# Mutating an antibody Fv against an SCP2 domain

The target is an SCP2 domain-containing protein from Gammaproteobacteria, and the sequence used here may be just one domain of it. The binding site combines a methionine-rich helical surface with neighbouring loops that carry acidic side chains.

Target sequence: MSVEKIFEKLEQSFNAEAAQGLDLVFQFNIEDDKTYHLVINDGTCKLHEGAHDDPSVTLIMNSETLEEVVSGETDGMQAFMAGQLRAEGDMMLATKLGDLFKMG

Starting antibody Fv: VH: EVQLQESGPSLVKPSQTLSLTCSVTGDIKNLKTWSWIRKFPGNKLEYMGYILKGGYTNYHPSLKSRISITRDTSKNQHYLQLSSVTTEDTATYYCANLSQFYWGEGTLVTVSA VL: DIVLTQSPATLSVTPGDSVSLSCRASQSVGIFLHWYQQKSHESPRLLIKYISFLESGIPSRFSGSGSGTDFTLSINSVETEDFGMYFCQQLLFDPITFGGGTKLEIK

Here is the predicted structure of the unmutated complex.
Amino acid sequence: MSVEKIFEKLEQSFNAEAAQGLDLVFQFNIEDDKTYHLVINDGTCKLHEGAHDDPSVTLIMNSETLEEVVSGETDGMQAFMAGQLRAEGDMMLATKLGDLFKMG
Amino acid sequence: EVQLQESGPSLVKPSQTLSLTCSVTGDIKNLKTWSWIRKFPGNKLEYMGYILKGGYTNYHPSLKSRISITRDTSKNQHYLQLSSVTTEDTATYYCANLSQFYWGEGTLVTVSA
Amino acid sequence: DIVLTQSPATLSVTPGDSVSLSCRASQSVGIFLHWYQQKSHESPRLLIKYISFLESGIPSRFSGSGSGTDFTLSINSVETEDFGMYFCQQLLFDPITFGGGTKLEIK
């Protein structure tokens, strides 16, 4: 599955109710592809290509790890502990991804 | 380096509103969440709530009817208000960023007649 | 609310002893379990983040282990500066919660 298709799947799983009042940016640095970011704004979610000037959290991984985490084949916290997924920024806000999107 | 400093009155009477300010200095660009925590005389820590850079707030359910956390981004300040205080609200109050593990020095607030 | 239960409540030791402090969560908190030390009249000081990662500047005699619901802070050869309160904290679920603490005191 292409990285763009993976993000489309993730975007389709978005929980708008859980996003009410939030203003967050999740950046994804996909090491063997491009950088992407998801903008969450008061119940809406939009994918953009490229880096953001002020992301809430940046997640760094290769495309294989991205697919495994989004599909639920690999747990994101396990990937982080194993070094397959790295994170910069506000890890408290990173925990919101599970509330905002359904993996699997 | 980031520094957080609490300020406000050290004595508040029952039924009044406790009001504290957190002043933040240093490299704050990547700091998105600000929390208030208090420590009771028995050495028990209680998370009170947080505010996000965009204004979103989350409060501990037990305090939700009495707590307000606000911010002034132009001054890099965050404010705690706790209404209808009782002697059981006597505690040392901290502001903190729990994601990057920054804590203020704390300020003791005594609620007493 | 996630309840973090720390045991023992008080641990009396002689400098040089090695100790283990327990933190048990009422449900899995994943990797979002941190350990703080707090001495009298000081702010909490981060020791260990994400179960087992030693914070920069913390002596290597401190270590953390565990998974899911059962976590341990270990201090190898306690020094006089280590006496004080120790708290675990979870950051996965709102409201954020702290353990009740373990007091490490001189015997």

All structures here are models, and every gain, loss or lack of change in binding is estimated by computation, not measured. The prefixes H: and L: mark the binder's heavy and light chains, and residues without a prefix belong to the target. Numbering runs sequentially along each chain and follows no antibody scheme.

At the start, the heavy chain covers the loops. H:T33 and H:S99 hydrogen-bond to D90, H:K32 and H:K53 form salt bridges with D54, and H:Y56 rests against G21 and L22. The light chain meets the helices, laying hydrophobic side chains over M77, F80, M81, M91 and M92 and pairing L:D94 with K96. Each mutant is made from, and compared with, the best design so far, called the template.

## H:Q100N and L:V29A

With H:Q100N and L:V29A, predicted binding is improved, and this mutant becomes the template. In CDR-H3, the shorter amide gives up the glutamine's hydrogen bond to the G89 backbone. Elsewhere, H:N30 now meets G89, the H:T33 backbone bonds to D90, and H:S99 bonds to the M92 backbone. The heavy chain may therefore be settling more snugly around this loop. Neither valine nor alanine at L:29 touches the target steadily, though an indirect contribution remains possible.

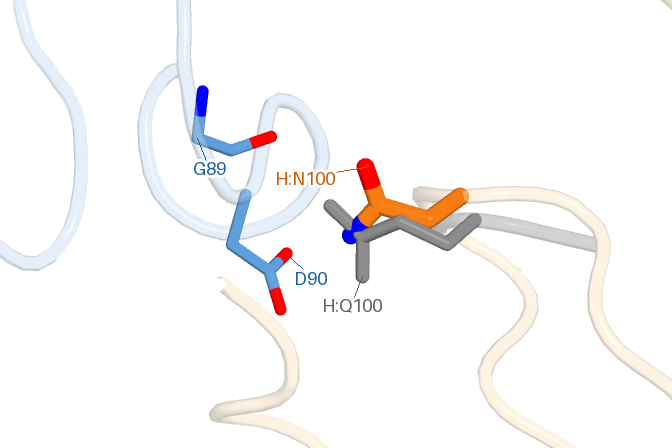
H:Q100N beside G89 and D90, with the old side chain gray, the new one orange and target residues blue. Here and below, any dashes link polar atoms that lie close in one sampled model; the description keeps to bonds found in a majority of the models.

## L:F32T and L:I96L

The mutant carrying L:F32T and L:I96L is predicted to bind more weakly, so the template stays. The CDR-L1 phenylalanine lies across M77, M91 and T95, whereas threonine only grazes T95. Leucine at L:96 keeps the contact with M92, but H:S99 loses its bond to that residue's backbone. The missing ring is the likelier cause, since a small polar side chain makes a poor cover for methionines.

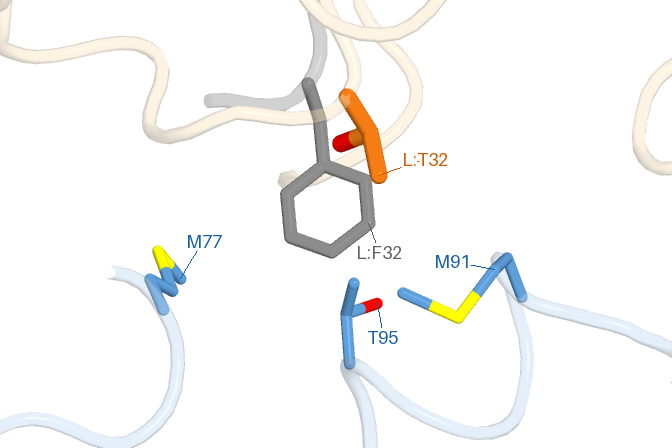
L:F32T with M77, M91 and T95.

## H:S99T and L:I31L

Combining H:S99T with L:I31L greatly reduces predicted binding. Threonine still touches D90 and M92 but makes neither of the serine's hydrogen bonds, although H:N97 picks up a bond to D90. In CDR-L1, leucine keeps M77 and M81 but misses F80. L:Y50 also parts from M91, and L:I96 from M92. Both mutations look conservative, yet adding or moving a branch may be enough to spoil a close fit.

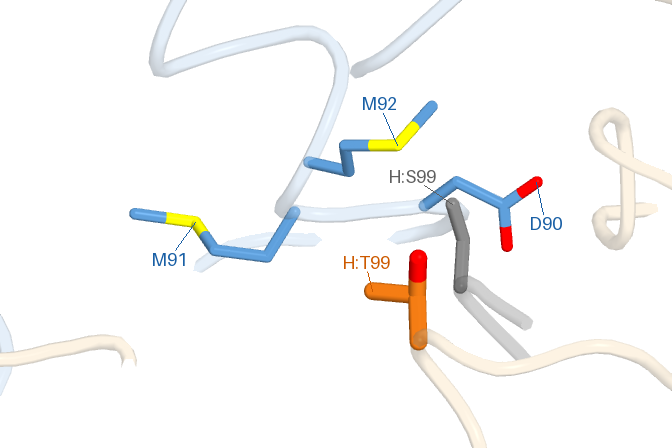
H:S99T with D90, M91 and M92.

## H:K53R and L:I31F

Predicted binding is reduced by H:K53R together with L:I31F. The CDR-H2 lysine's salt bridge to D54 disappears, and arginine finds no stable partner in this model. Phenylalanine at L:31 reaches Q78 in place of F80, while L:Y50 loses both F80 and M91. One reading is that the ring is too bulky to sit where isoleucine does and disturbs the packing nearby.

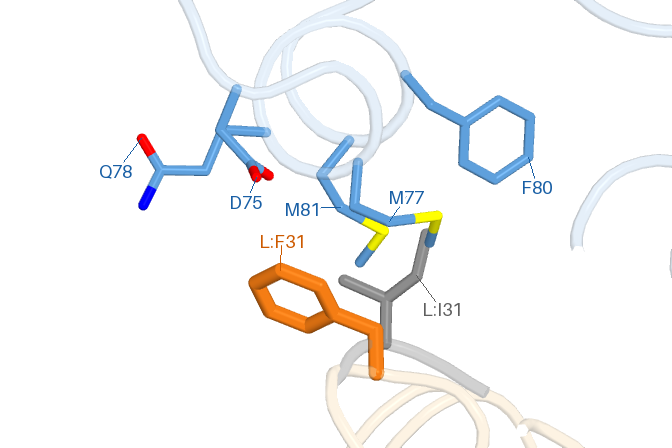
L:I31F among D75, M77, Q78, F80 and M81.

## L:G30S and L:Y50I

L:G30S and L:Y50I give a mutant predicted to bind far more weakly. Glycine and serine at L:30 both just brush M77. In CDR-L2, tyrosine spans F80 and M91, but isoleucine reaches only F80. Contacts of L:L92 with M77 and H:N30 with G89 also vanish. The broad ring may help seat the light chain, although replacing a flexible glycine could also strain CDR-L1.

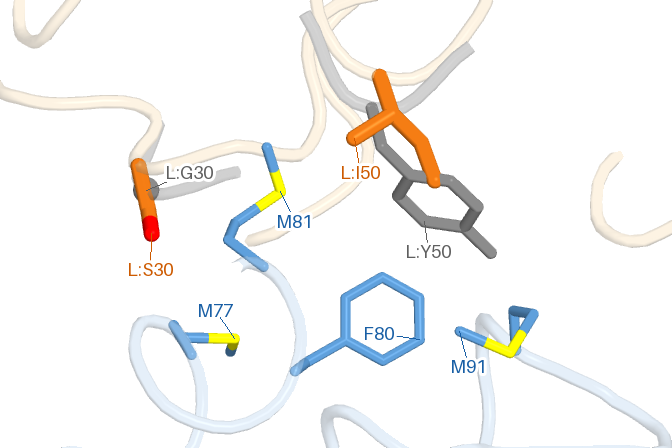
L:Y50I and L:G30S with M77, F80, M81 and M91.

## L:L91P

On its own, L:L91P sharply reduces predicted binding. Proline touches M92 as leucine does, and the losses appear on the other chain: H:N30 leaves G89, H:K32 leaves S56, and H:S99 trades its bond to the M92 backbone for simple packing. Proline restricts the backbone and lacks an amide hydrogen, so it plausibly reshapes CDR-L3 and disturbs the adjoining heavy-chain loops.

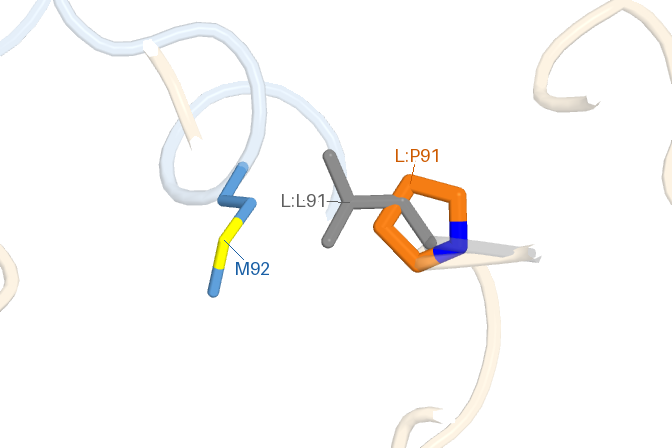
L:L91P next to M92.

## H:N30I and H:S99D

When H:N30I is paired with H:S99D, predicted binding is greatly reduced. Isoleucine preserves the CDR-H1 contact with G89. Aspartate keeps the bond to the M92 backbone, but it faces D90 with a negative charge where serine offered a hydrogen bond. H:N97 and H:N100 gain bonds to D90, while H:K32 stops packing against it. Repulsion and crowding at H:99 are reasonable suspects, though the pair does not isolate them.

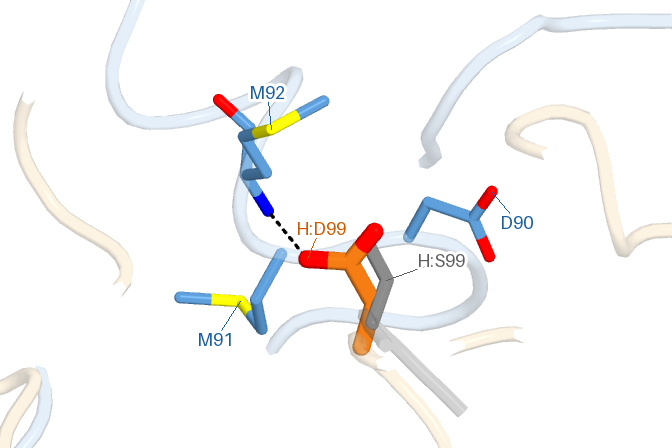
H:S99D with D90, M91 and M92.

## H:Y56V and L:I31F

The H:Y56V and L:I31F mutant is predicted to bind much more weakly. In CDR-H2, valine touches G21 but falls short of L22, and the nearby H:Y50 loses its hydrogen bond to K96. Phenylalanine at L:31 again exchanges F80 for Q78, and L:Y50 again loses M91. The repeated pattern casts suspicion on L:I31F, with the shortened H:56 perhaps adding to the cost.

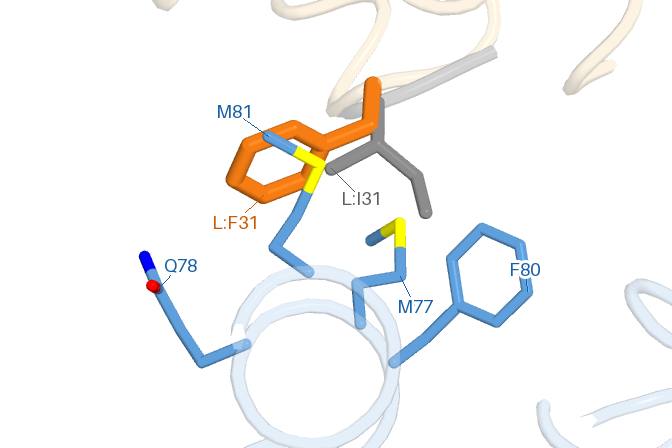
L:I31F with M77, Q78, F80 and M81.

## H:L31I and H:T33S

The CDR-H1 mutations H:L31I and H:T33S improve predicted binding, and both enter the template. Isoleucine lightly touches D90, where leucine had no consistent contact. Serine keeps both of threonine's hydrogen bonds to D90, and H:N97 adds its own, although H:33 and L:I96 no longer pack against M92. Removing the methyl group may let the polar groups gather more comfortably around the aspartate, but either mutation could be responsible.

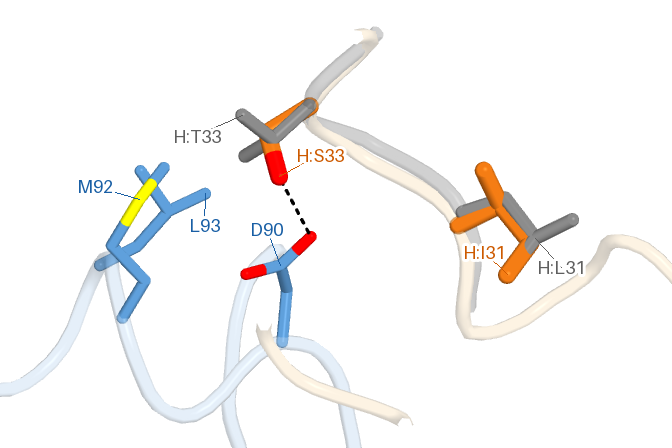
H:T33S and H:L31I with D90, M92 and L93.

## H:L52M and H:S99N

With H:L52M and H:S99N, predicted binding is greatly reduced. In the template, H:L52 of CDR-H2 lies against L93, and H:S99 bonds to D90 and the M92 backbone. The mutant cannot be placed reliably on the target, so there are no new contacts to explain the result.

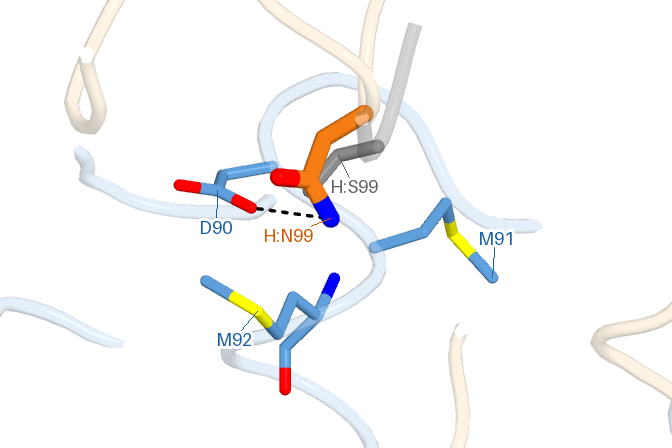
H:S99N with D90, M91 and M92.

## H:S99G

The single mutant H:S99G is predicted to bind more tightly and becomes the template. Glycine gives up the serine's hydrogen bonds and only skims D90, M91 and M92. H:S33 gains contact with M92, while L:Y50 loses M91. These contacts alone do not explain the gain. Since threonine, aspartate and asparagine all appear in much poorer mutants, a fair inference is that space or backbone freedom matters more here than a side-chain bond.

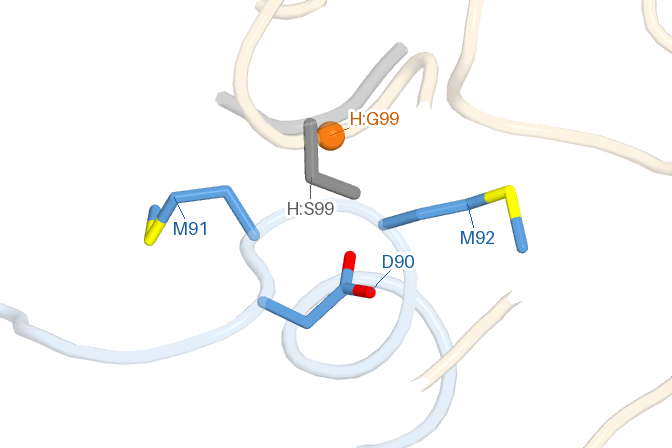
H:S99G with D90, M91 and M92.

## H:K53R and L:I96V

H:K53R with L:I96V leaves predicted binding essentially unchanged, and neither is kept. In this template the lysine makes only glancing contact with D23 and D54, whereas arginine forms salt bridges with both and bonds to the D23 backbone. The smaller valine nearly lets go of M92, and H:S33 loses it too. A gain and a loss may cancel, or salt bridges at the rim may be worth little because water competes for the charges.

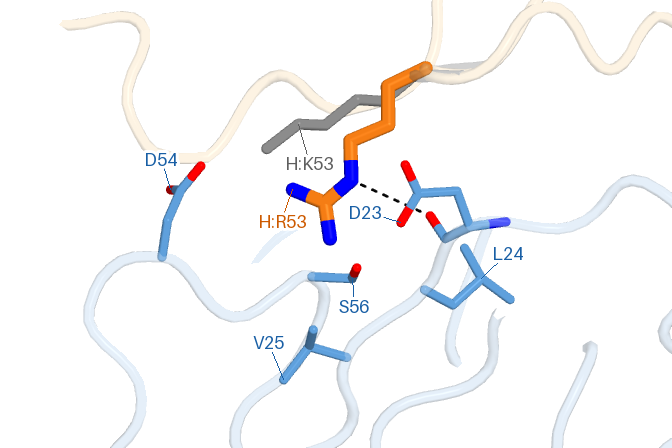
H:K53R near D23, L24, V25, D54 and S56.

## H:Y50W and H:Y56L

After H:Y50W and H:Y56L, both in CDR-H2, predicted binding is about the same, so the template stands. Tryptophan keeps the packing against M92 but drops the hydrogen bond to K96, which suggests that this bond is dispensable. Leucine covers both G21 and L22, as tyrosine does and the earlier valine does not. Reach may count for more than aromaticity at H:56.

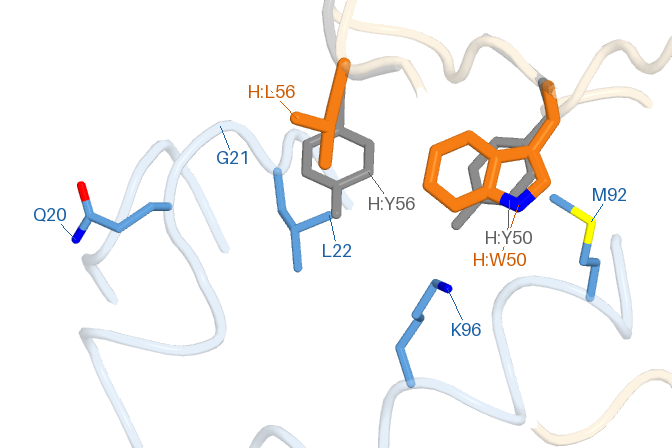
H:Y56L and H:Y50W with G21, L22, M92 and K96.

## H:S33F and H:N97K

Predicted binding falls steeply with H:S33F and H:N97K. Phenylalanine abandons the serine's bonds to D90 and lies against L24, S56 and L93. The binder shifts on the target, with H:K32 losing its hold on D90 and H:N30 leaving G89. Lysine at H:97 does replace a hydrogen bond to D90 with a salt bridge, but these larger side chains probably do not fit around the aspartate.

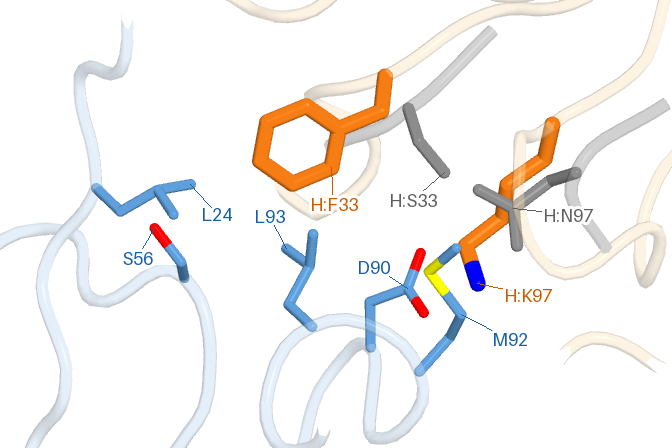
H:S33F and H:N97K with L24, S56, D90, M92 and L93.

## L:S52M

For L:S52M, predicted binding is effectively unchanged, and the mutation is not carried forward. The CDR-L2 serine scarcely reaches M81, while methionine packs against it. The added contact may be too exposed to repay the cost of ordering a long, flexible side chain.

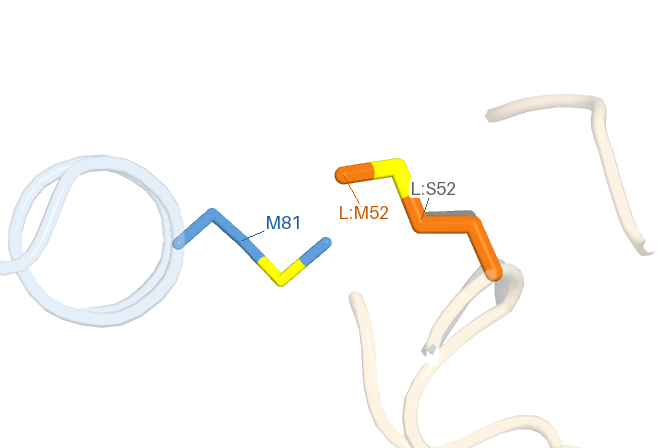
L:S52M next to M81.

## H:S33P and L:G30R

A mutant with H:S33P and L:G30R is predicted to bind far more weakly. Proline touches D90, M92 and L93, but with neither a hydroxyl nor a backbone amide hydrogen, it cannot make the serine's bonds to D90. The neighbouring H:K32 loses its backbone bond to D90 as well. Arginine at L:30 gains a salt bridge with D75 and firmer contact with M77, and H:N100 bonds to D90, but these apparently cannot offset the disruption of CDR-H1.

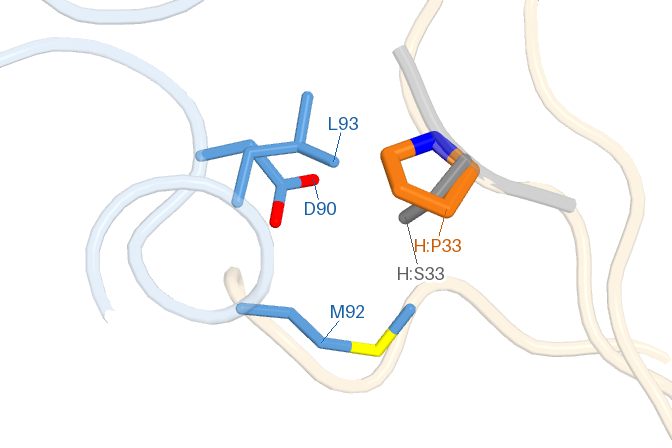
H:S33P with D90, M92 and L93.

## H:N100S and L:F32L

Together, H:N100S and L:F32L reduce predicted binding. In this template the asparagine hydrogen-bonds to the G89 backbone, while serine hardly reaches that residue. Leucine retains the phenylalanine's contacts with M77 and T95, although L:L92 loses T95. The cost could come from the missing bond, the smaller hydrophobic surface or both.

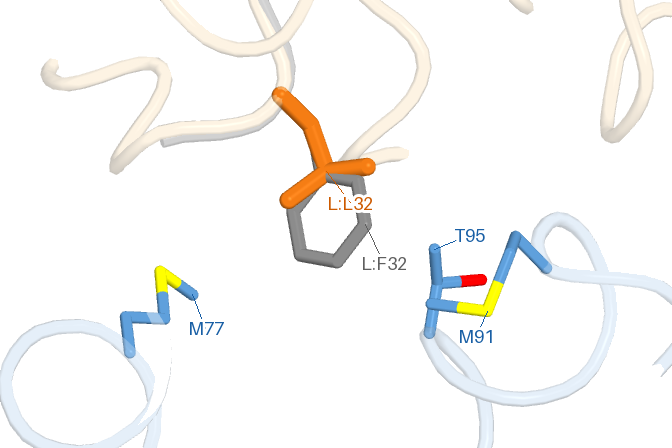
L:F32L with M77, M91 and T95.

## H:S33N and H:Y50R

Introducing H:S33N and H:Y50R greatly reduces predicted binding. The template uses these positions to bond to D90 and K96 and to flank M92. The mutant's placement is too uncertain for its contacts to be read. On chemical grounds alone, asparagine could crowd D90, and arginine would bring a positive charge toward K96.

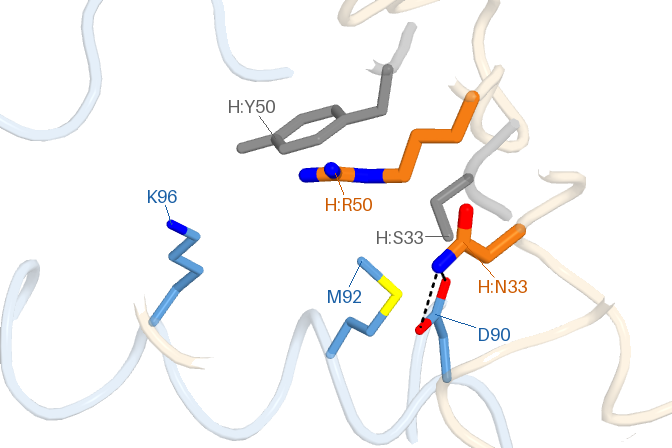
H:S33N and H:Y50R with D90, M92 and K96.

## The resulting design

The best design is the template reached with H:S99G, which also carries H:L31I, H:T33S, H:Q100N and L:V29A. It is predicted to bind far more tightly than the starting Fv, and its interface is modelled with confidence.

Final sequence: VH: EVQLQESGPSLVKPSQTLSLTCSVTGDIKNIKSWSWIRKFPGNKLEYMGYILKGGYTNYHPSLKSRISITRDTSKNQHYLQLSSVTTEDTATYYCANLGNFYWGEGTLVTVSA VL: DIVLTQSPATLSVTPGDSVSLSCRASQSAGIFLHWYQQKSHESPRLLIKYISFLESGIPSRFSGSGSGTDFTLSINSVETEDFGMYFCQQLLFDPITFGGGTKLEIK

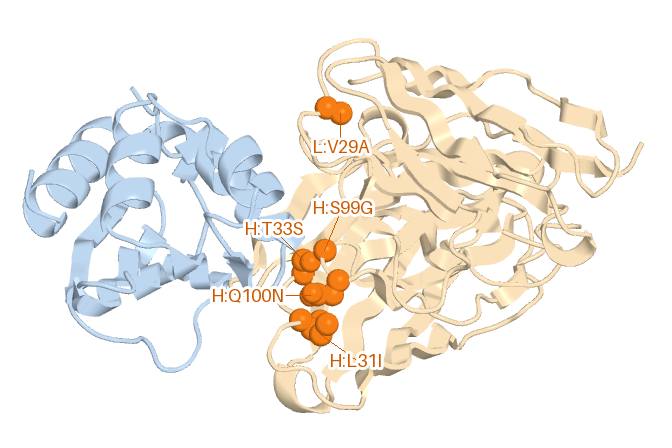
The whole final complex, with the target pale blue, the binder pale orange and side chains that differ from the start as orange spheres.

## What this target wants from a binder

The predictions favor compact, neutral hydrogen-bond donors around the target's G89 and D90. The H:K32 backbone, H:S33 and H:N97 hold D90, and H:N100 bonds to the G89 backbone. Serine at H:33 and glycine at H:99 fare best, though only the glycine's benefit is shown by a single mutation.

Over the helices, the models favor well-fitted hydrophobic side chains: isoleucine at L:31 against M77, F80 and M81, aromatic rings at L:32 and L:50, and leucine at L:91 beside M92. L:F53, L:L92, L:I96 and H:L52 complete this surface. H:50 appears to accept tyrosine or tryptophan, and H:56 a side chain long enough to reach L22. The salt bridges from H:K32 to D54 and from L:D94 to K96 remain in the final model, but neither is tested by mutation.

The predictions argue against bulk at H:33 or H:99, negative charge beside D90, proline at H:33 or L:91, and shrinking the rings at L:32 and L:50, although most of this evidence comes from paired mutations. Mutants that add salt bridges or packing at the rim show no net predicted gain, so the fit around D90 and the methionines deserves priority.